User: A tryptophan sits in a loop at this site on a DUF1820 domain-containing protein, among hydrophobic and charged residues. What does an antibody Fv need to fit there?

Target: MAAKPIYRVVFHQQGEVWELYAREIFQSDLWGFIEIEEFVFQDGSKLVVDPSADKLRHTFDGVTRSYLPINSIVRIDEVEREGPARAVKSEGRIAEFPRAPMPPPKGER

Starting Fv: VH: QVQLQESGPGLVKPSQTLSLTCSFSGFSFNTGVQLIGWIRQPSGKGLEWLAHILNSGLEIYNPSLKSRLTISKDTSKNQVSLKITSVTAADTAVYFCAHKEPGVPGFSYWGQGTLVTVSS VL: DIQMTQSTSSLSASVGDRVTITCRASQSIKKHLNWYQQKPGKAVKLLIYYASTLQSGVPSRFSGSGSGTDYTLTISSLQQEDFATYFCQQNLSIRFTFGQGTKLEIK

Backbone model:
């Protein structure tokens, strides 16, 4: 008897990096999105150490499906068991130069 | 025109690491949602998807082979590479790379494939 | 994983015939199904995506249909160049799977 796999999904959310667990990940009819369904949270009795896990559990209370831009996703892993949901602030700004437009090919301007 | 070309060693001994390279041209792998995937076909058999990598760098692996696979990209060289560790005769196949372009949900362009034989 | 089944591994037909190739998914794939054509010595060719949308450059004699778990590829009037192996593939999941293939041979 094969149980559904559990996926650990790591993605960017408004200056944070979120880690969530779910049993279903699908291609969306919305272009550039994936759908995440059947969120899995650890038993509330195990959340005493990490308040972000409790915050995320409450944030997704009543949510059956979420649509995530696929380009926000850092990684997806198939795991044997769910871990704690986590939200970690992205410390500091990523030191990245704003992407300047490429110069046009010769002859365009 | 879009082109993909696989390159590999042709012959690999059992227990060694198989390294494959997909060289591509005719498109930019920097924008939208795109991916390059690896698919293999043993002689007389069907197609087996192995892995793909998105232009964002997200890597997705076939779970039946995941511990043995590594996919990577080198955007500056227009290349995507696949490594398969601890090969056996069961890894003998034609290996294809293929491109999923923005807006088309299937693999719209494929290379011609490269045969890899695992033999002593 | 979503299993894709092409129950017919080989199918014989004559030029001019109407041919139907079937593909069944182990769960609903919501039309996230693609069809490919493979000929010896040639690159694999995408024929149809999203169950029924014809890829650019593919002859109109090819069509696709289906929903849920059951999908078909139809060739309305078989041509000499259509003898090949046909694969279905689901991309509802982020982990793609192919059917086993259906080889279309000359009767």
């Amino acid at each position: 008897m094969a149980a559904k796999p559990i996926y650990r999904v790591v993605f960017h959310q408004q200056g944070e990096v979120w880690e969530l667990y779910a049993r279903e990940i699908f291609q969306s009819d919305l272009w550039g999105f994936i759908e995440i369904e059947e969120f899995v949270f650890q038993d509330g009795s195990k959340l005493v150490v990490d308040p972000s896990a409790d915050k995320l559990r409450h944030t997704f209370d009543g949510v059956t499906r979420s649509y995530l831009p696929i380009n926000s996703i850092v990684r997806i892993d198939e795991v044997e068991r769910e871990g704690p949901a986590r939200a970690v602030k992205s410390e500091g700004r990523i030191a990245e130069f704003p992407r300047a437009p490429m110069p046009p090919p010769k002859g365009e301007r | 025109q879009v082109q993909l070309q696989e390159s590999g060693p042709g012959l690999v001994k059992p227990s060694q690491t198989l390294s494959l390279t997909c060289s591509f041209s005719g498109f930019s792998f920097n924008t939208g949602v795109q991916l390059i995937g690896w698919i293999r076909q043993p002689s007389g058999k069907g197609l087996e998807w192995l892995a793909h990598i998105l232009n964002s760098g997200l890597e997705i692996y076939n779970p039946s082979l995941k511990s043995r696979l590594t996919i990577s990209k080198d955007t500056s060289k227009n290349q995507v590479s696949l490594k398969i560790t601890s090969v056996t005769a069961a890894d003998t196949a034609v290996y294809f790379c293929a491109h999923k372009e923005p807006g088309v949900p299937g693999f719209s362009y494929w290379g011609q494939g490269t045969l890899v034989t695992v033999s002593s | 994983d979503i299993q894709m089944t092409q129950s017919t591994s080989s199918l014989s037909a004559s030029v001019g015939d109407r041919v139907t190739i079937t593909c069944r998914a182990s769960q609903s794939i919501k039309k996230h199904l693609n069809w490919y054509q493979q000929k010896p010595g040639k690159a694999v060719k995408l024929l149809i995506y999203y169950a029924s949308t014809l890829q650019s450059g593919v002859p109109s004699r090819f069509s696709g249909s289906g929903s849920g778990t059951d999908y078909t590829l139809t060739i309305s009037s078989l041509q000499q160049e259509d003898f090949a192996t046909y694969f279905c593939q689901q991309n509802l999941s982020i982990r793609f799977t192919f059917g086993q293939g259906t080889k279309l041979e000359i009767k």

Model: Comparing variants helps, though all structures and binding changes here are computational predictions, not observations. HC and LC mark the antibody's heavy and light chains, each numbered sequentially.

User: LC Ile94, in CDR-L3, rests against target Ile25 and Ile76. What does LC p.Ile94Arg do?

Model: It ranks far lower than the start, with no reliable pose. Placing a charge between two isoleucines is probably costly.

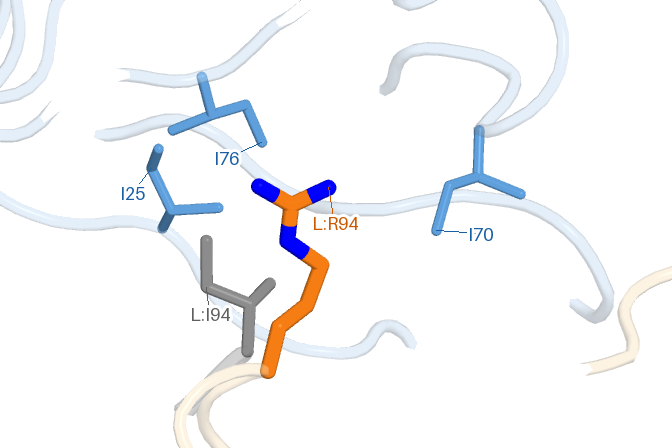
LC p.Ile94Arg is overlaid on the earlier pose, with the old side chain gray, the new one orange, and target Ile25, Ile70 and Ile76 blue. Throughout, dashed lines are the polar contacts of just the one model drawn; the text counts only contacts that most of the models share.

User: LC Tyr50, in CDR-L2, hydrogen-bonds to target Asp29. How about LC p.Tyr50Arg?

Model: That variant ranks lower, and its placement is uncertain. Arginine could pair with aspartate in principle, but tyrosine's rigid ring may position its donor better.

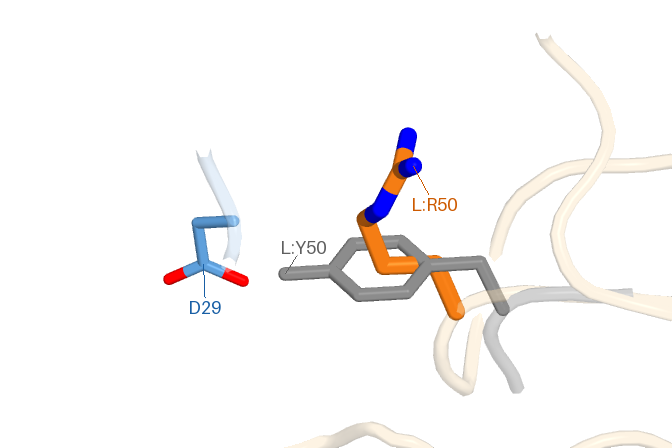
LC p.Tyr50Arg is shown with target Asp29.

User: And HC p.Val33Met, where the CDR-H1 valine lies against target Ile70?

Model: Methionine ranks lower. No dependable pose emerges, but the space may suit a compact side chain better than a long one.

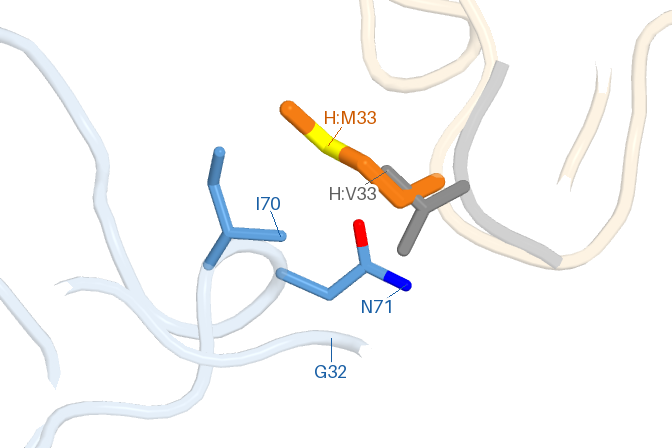
HC p.Val33Met is overlaid on the earlier pose beside target Gly32, Ile70 and Asn71.

User: HC Gly103, in CDR-H3, has no consistent target contact. What happens with HC p.Gly103Val?

Model: The rank hardly moves, so glycine stays. Valine only grazes target Trp31, apparently too lightly to matter.

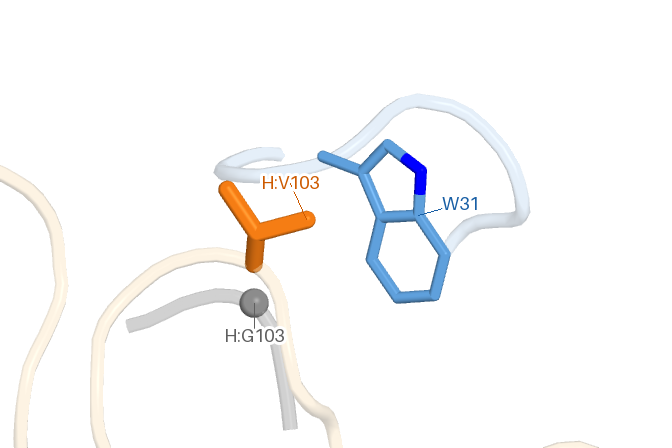
HC p.Gly103Val is shown with target Trp31.

User: HC Gly32, in CDR-H1, brushes target Asn71. What about HC p.Gly32Tyr?

Model: It ranks lower, without a settled pose. The loop may need glycine's small size or backbone freedom.

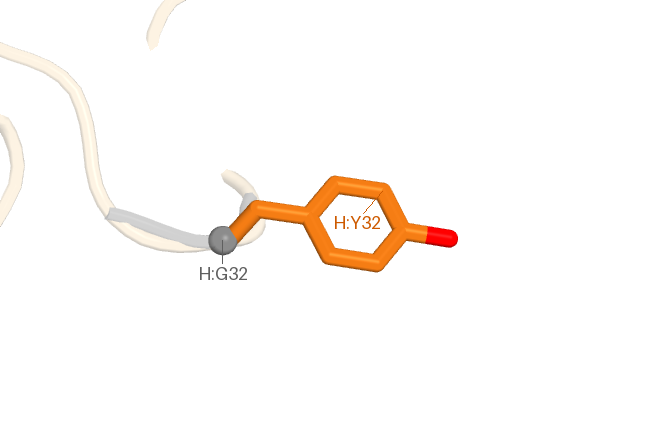
HC p.Gly32Tyr is overlaid on the earlier pose, with no target residue near enough to draw.

User: HC Ser56, in CDR-H2, also lightly touches target Asn71. How does HC p.Ser56Thr fare?

Model: Threonine ranks far lower and leaves the pose unclear. It keeps the hydroxyl, so the added methyl group may be what fits poorly.

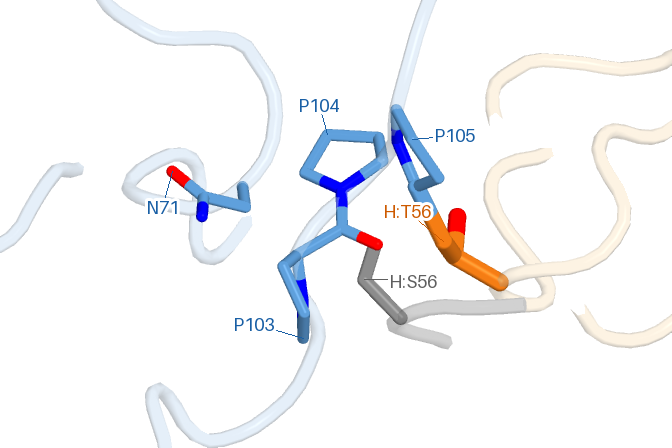
HC p.Ser56Thr is shown with target Asn71, Pro103, Pro104 and Pro105.

User: What about HC p.Ser56Met, replacing that same serine beside target Asn71?

Model: This too ranks far lower, with no trustworthy pose. Methionine is unbranched, which suggests that size matters here beyond branching alone.

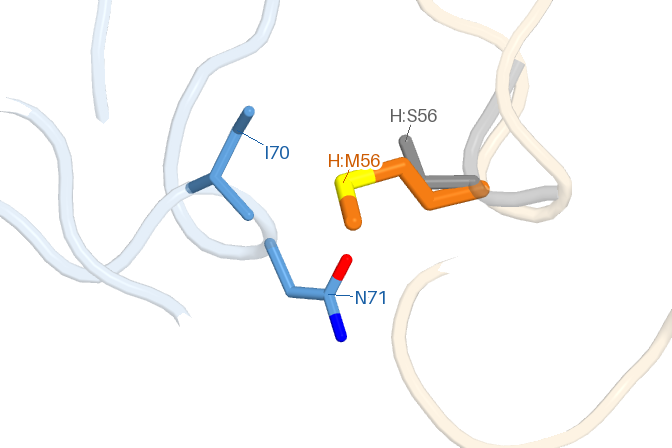
HC p.Ser56Met is overlaid on the earlier pose beside target Ile70 and Asn71.

User: LC Gln27, in CDR-L1, just reaches target Phe26. What does LC p.Gln27Phe do?

Model: It ranks about level with the start and is not kept. The new ring does lie against target Phe26, so an added contact need not improve predicted binding.

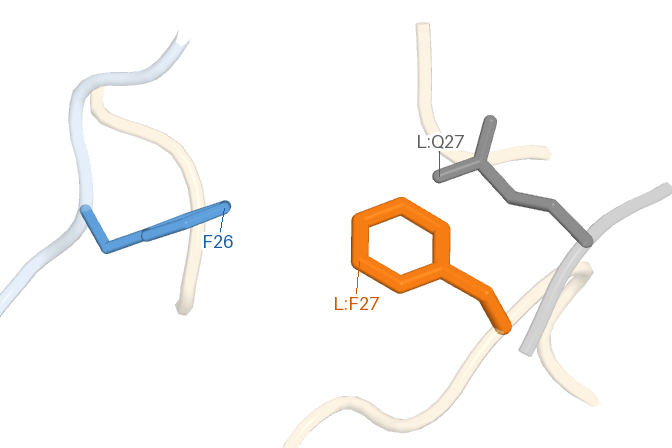
LC p.Gln27Phe is shown with target Phe26.

User: LC His32, in CDR-L1, leans on target Gln27 and hydrogen-bonds to target Asp29. And LC p.His32Tyr?

Model: It ranks lower, leaving the start as the best design so far. The pose is uncertain, but tyrosine may be too long to preserve histidine's hydrogen bond.

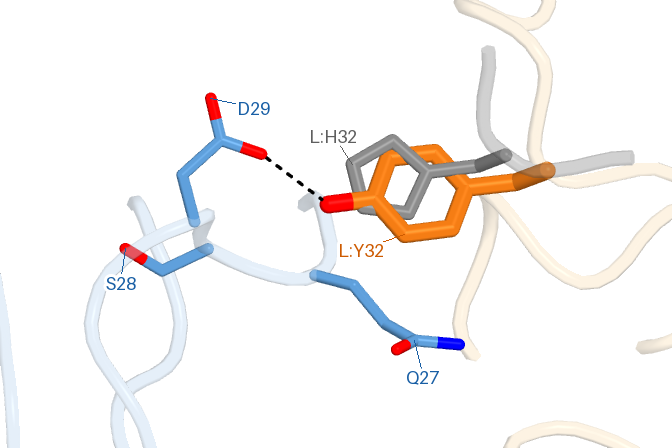
LC p.His32Tyr is shown with target Gln27, Ser28 and Asp29.

User: HC Leu54, in CDR-H2, sits against target Ile70. How about HC p.Leu54Tyr?

Model: This ranks far higher and becomes the best design so far. Tyrosine still meets target Ile70, and the pose shifts. Its broad ring may seat the antibody better, though the shift makes it hard to credit one contact.

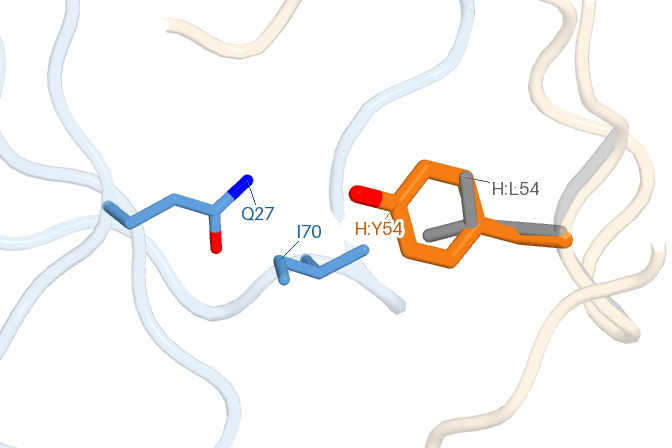
HC p.Leu54Tyr is shown with target Gln27 and Ile70, the old binder overlaid on the new pose.

User: LC Lys30, in CDR-L1, is near target Arg65 in the starting design but now has no stable contact. What does LC p.Lys30Arg do?

Model: The variant ranks higher, so the mutation joins HC Tyr54. Arginine forms a salt bridge with target Glu35, which plausibly outweighs repulsion from nearby target Arg65.

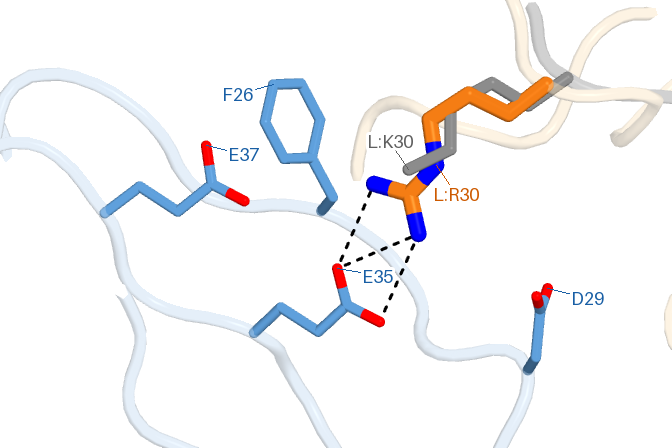
LC p.Lys30Arg is shown with target Phe26, Asp29, Glu35 and Glu37.

User: In this design, HC Ser56 still skims target Asn71. What happens with HC p.Ser56Leu?

Model: It ranks far lower than the best design so far, although leucine packs against target Asn71. That contact does not explain the drop, but threonine, methionine and leucine together suggest that this position needs a small residue.

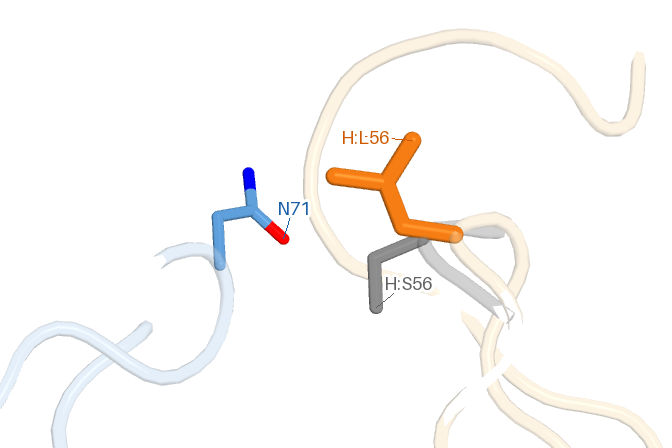
HC p.Ser56Leu is shown with target Asn71.

User: Its neighbor HC Asn55 also makes slight contact with target Asn71. What about HC p.Asn55Thr?

Model: The ranking is essentially unchanged, so asparagine stays. Threonine's contact is just as slight, and HC Ser56 now settles against target Asn71 without evident benefit.

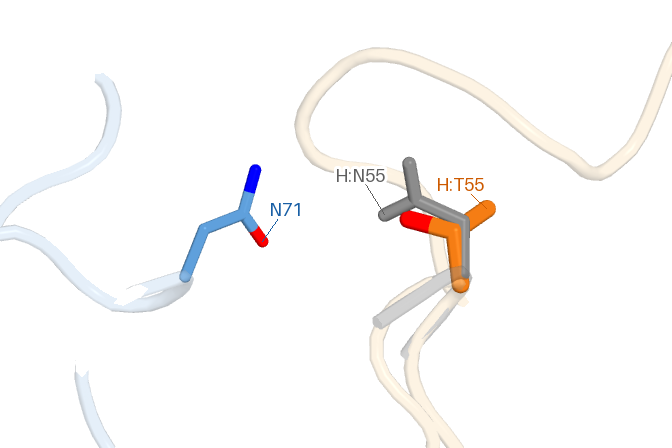
HC p.Asn55Thr is shown with target Asn71.

User: HC Pro102, in CDR-H3, grazes target Trp31. How does HC p.Pro102Ala fare?

Model: Alanine ranks about the same and is not carried forward. It has no persistent contact, suggesting that the proline's touch contributes little.

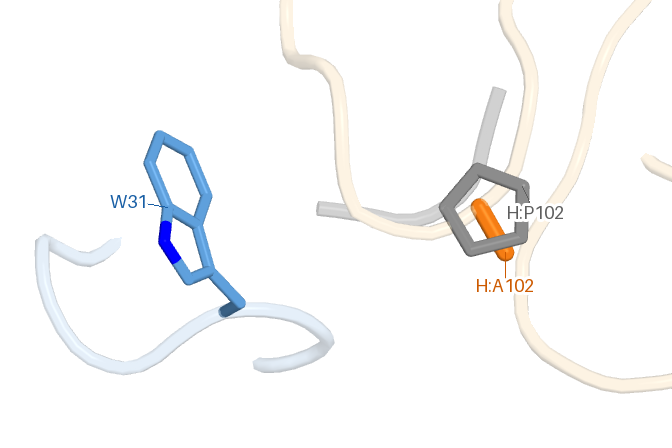
HC p.Pro102Ala is shown with target Trp31.

User: HC Lys100, also in CDR-H3, has no regular partner on the target. And HC p.Lys100Gln?

Model: It ranks higher and is kept. Glutamine packs against target Trp31, as HC Pro105 now does. HC Ser56 also rests on target Asn71, and LC Asn91 gains a backbone hydrogen bond to target Gln27. Removing the charge may let the loop settle against the tryptophan, drawing other contacts together.

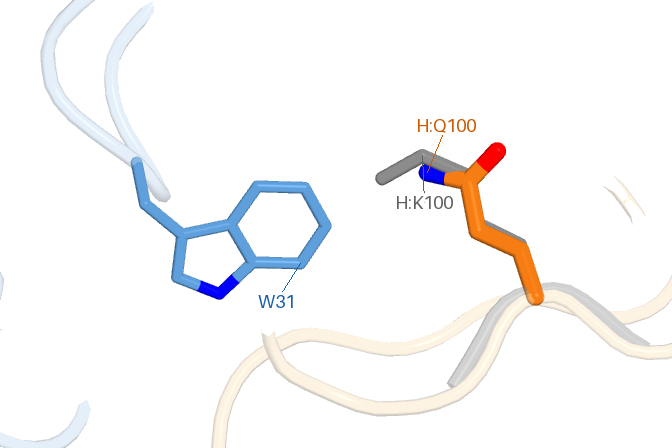
HC p.Lys100Gln is shown with target Trp31, the old binder overlaid on the new pose.

User: Given that backbone bond from LC Asn91, in CDR-L3, to target Gln27, what does LC p.Asn91His do?

Model: It roughly ties with the best design so far, and asparagine stays. The bond persists, probably because it depends little on which of these side chains is present.

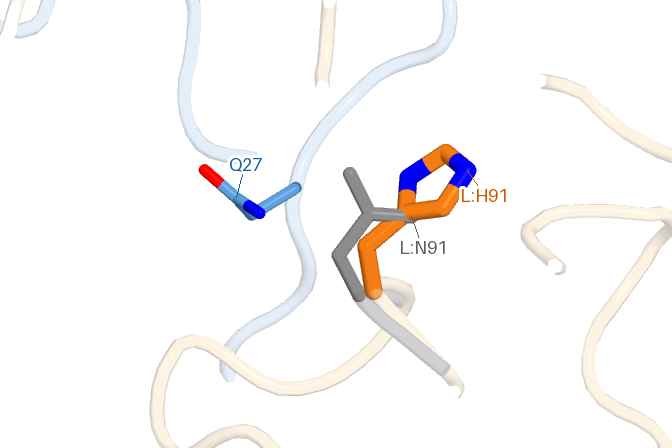
LC p.Asn91His is shown with target Gln27.

User: Which design is best overall?

Model: The one combining HC p.Leu54Tyr/p.Lys100Gln with LC p.Lys30Arg. It ranks far higher than the start, and its interface is predicted with confidence.

Its sequence: VH: QVQLQESGPGLVKPSQTLSLTCSFSGFSFNTGVQLIGWIRQPSGKGLEWLAHIYNSGLEIYNPSLKSRLTISKDTSKNQVSLKITSVTAADTAVYFCAHQEPGVPGFSYWGQGTLVTVSS VL: DIQMTQSTSSLSASVGDRVTITCRASQSIRKHLNWYQQKPGKAVKLLIYYASTLQSGVPSRFSGSGSGTDYTLTISSLQQEDFATYFCQQNLSIRFTFGQGTKLEIK

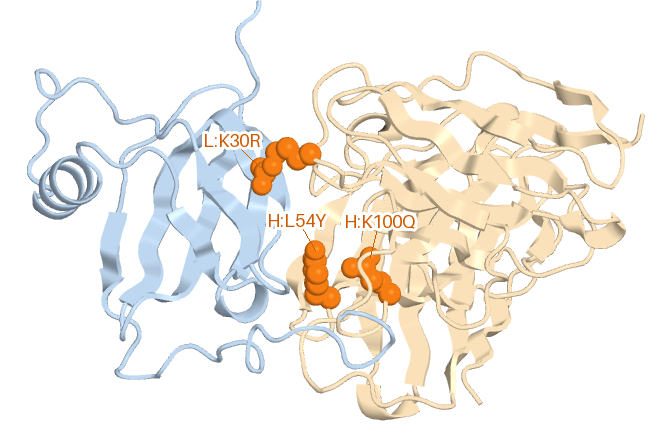
The whole complex is shown with the target pale blue, the binder pale orange, and side chains that differ from the start as orange spheres.

User: So what does this target want from a binder?

Model: The predictions favor hydrophobic cover for its isoleucines. Compact HC Val33 and aromatic HC Tyr54 meet target Ile70, with the tyrosine also hydrogen-bonding to target Gln27 in the final design, while LC Ile94 covers target Ile25 and Ile76. Beside target Trp31, they favor neutral glutamine over lysine at HC position 100, supported by HC Pro105.

Among polar contacts, they favor LC Arg30 opposite target Glu35, LC His32 at target Asp29, and keeping LC Tyr50. The modelled interface also pairs LC Arg95 with target Glu78, LC Leu92 with target Phe26 and Gln27, and HC Leu58 with target Ile73 and Arg75, though no variant tests these positions.

Near target Asn71, the predictions favor keeping HC Gly32 and especially HC Ser56 small. They disfavor extra bulk there, methionine at HC position 33, tyrosine at LC position 32, and arginine in place of LC Tyr50 or LC Ile94.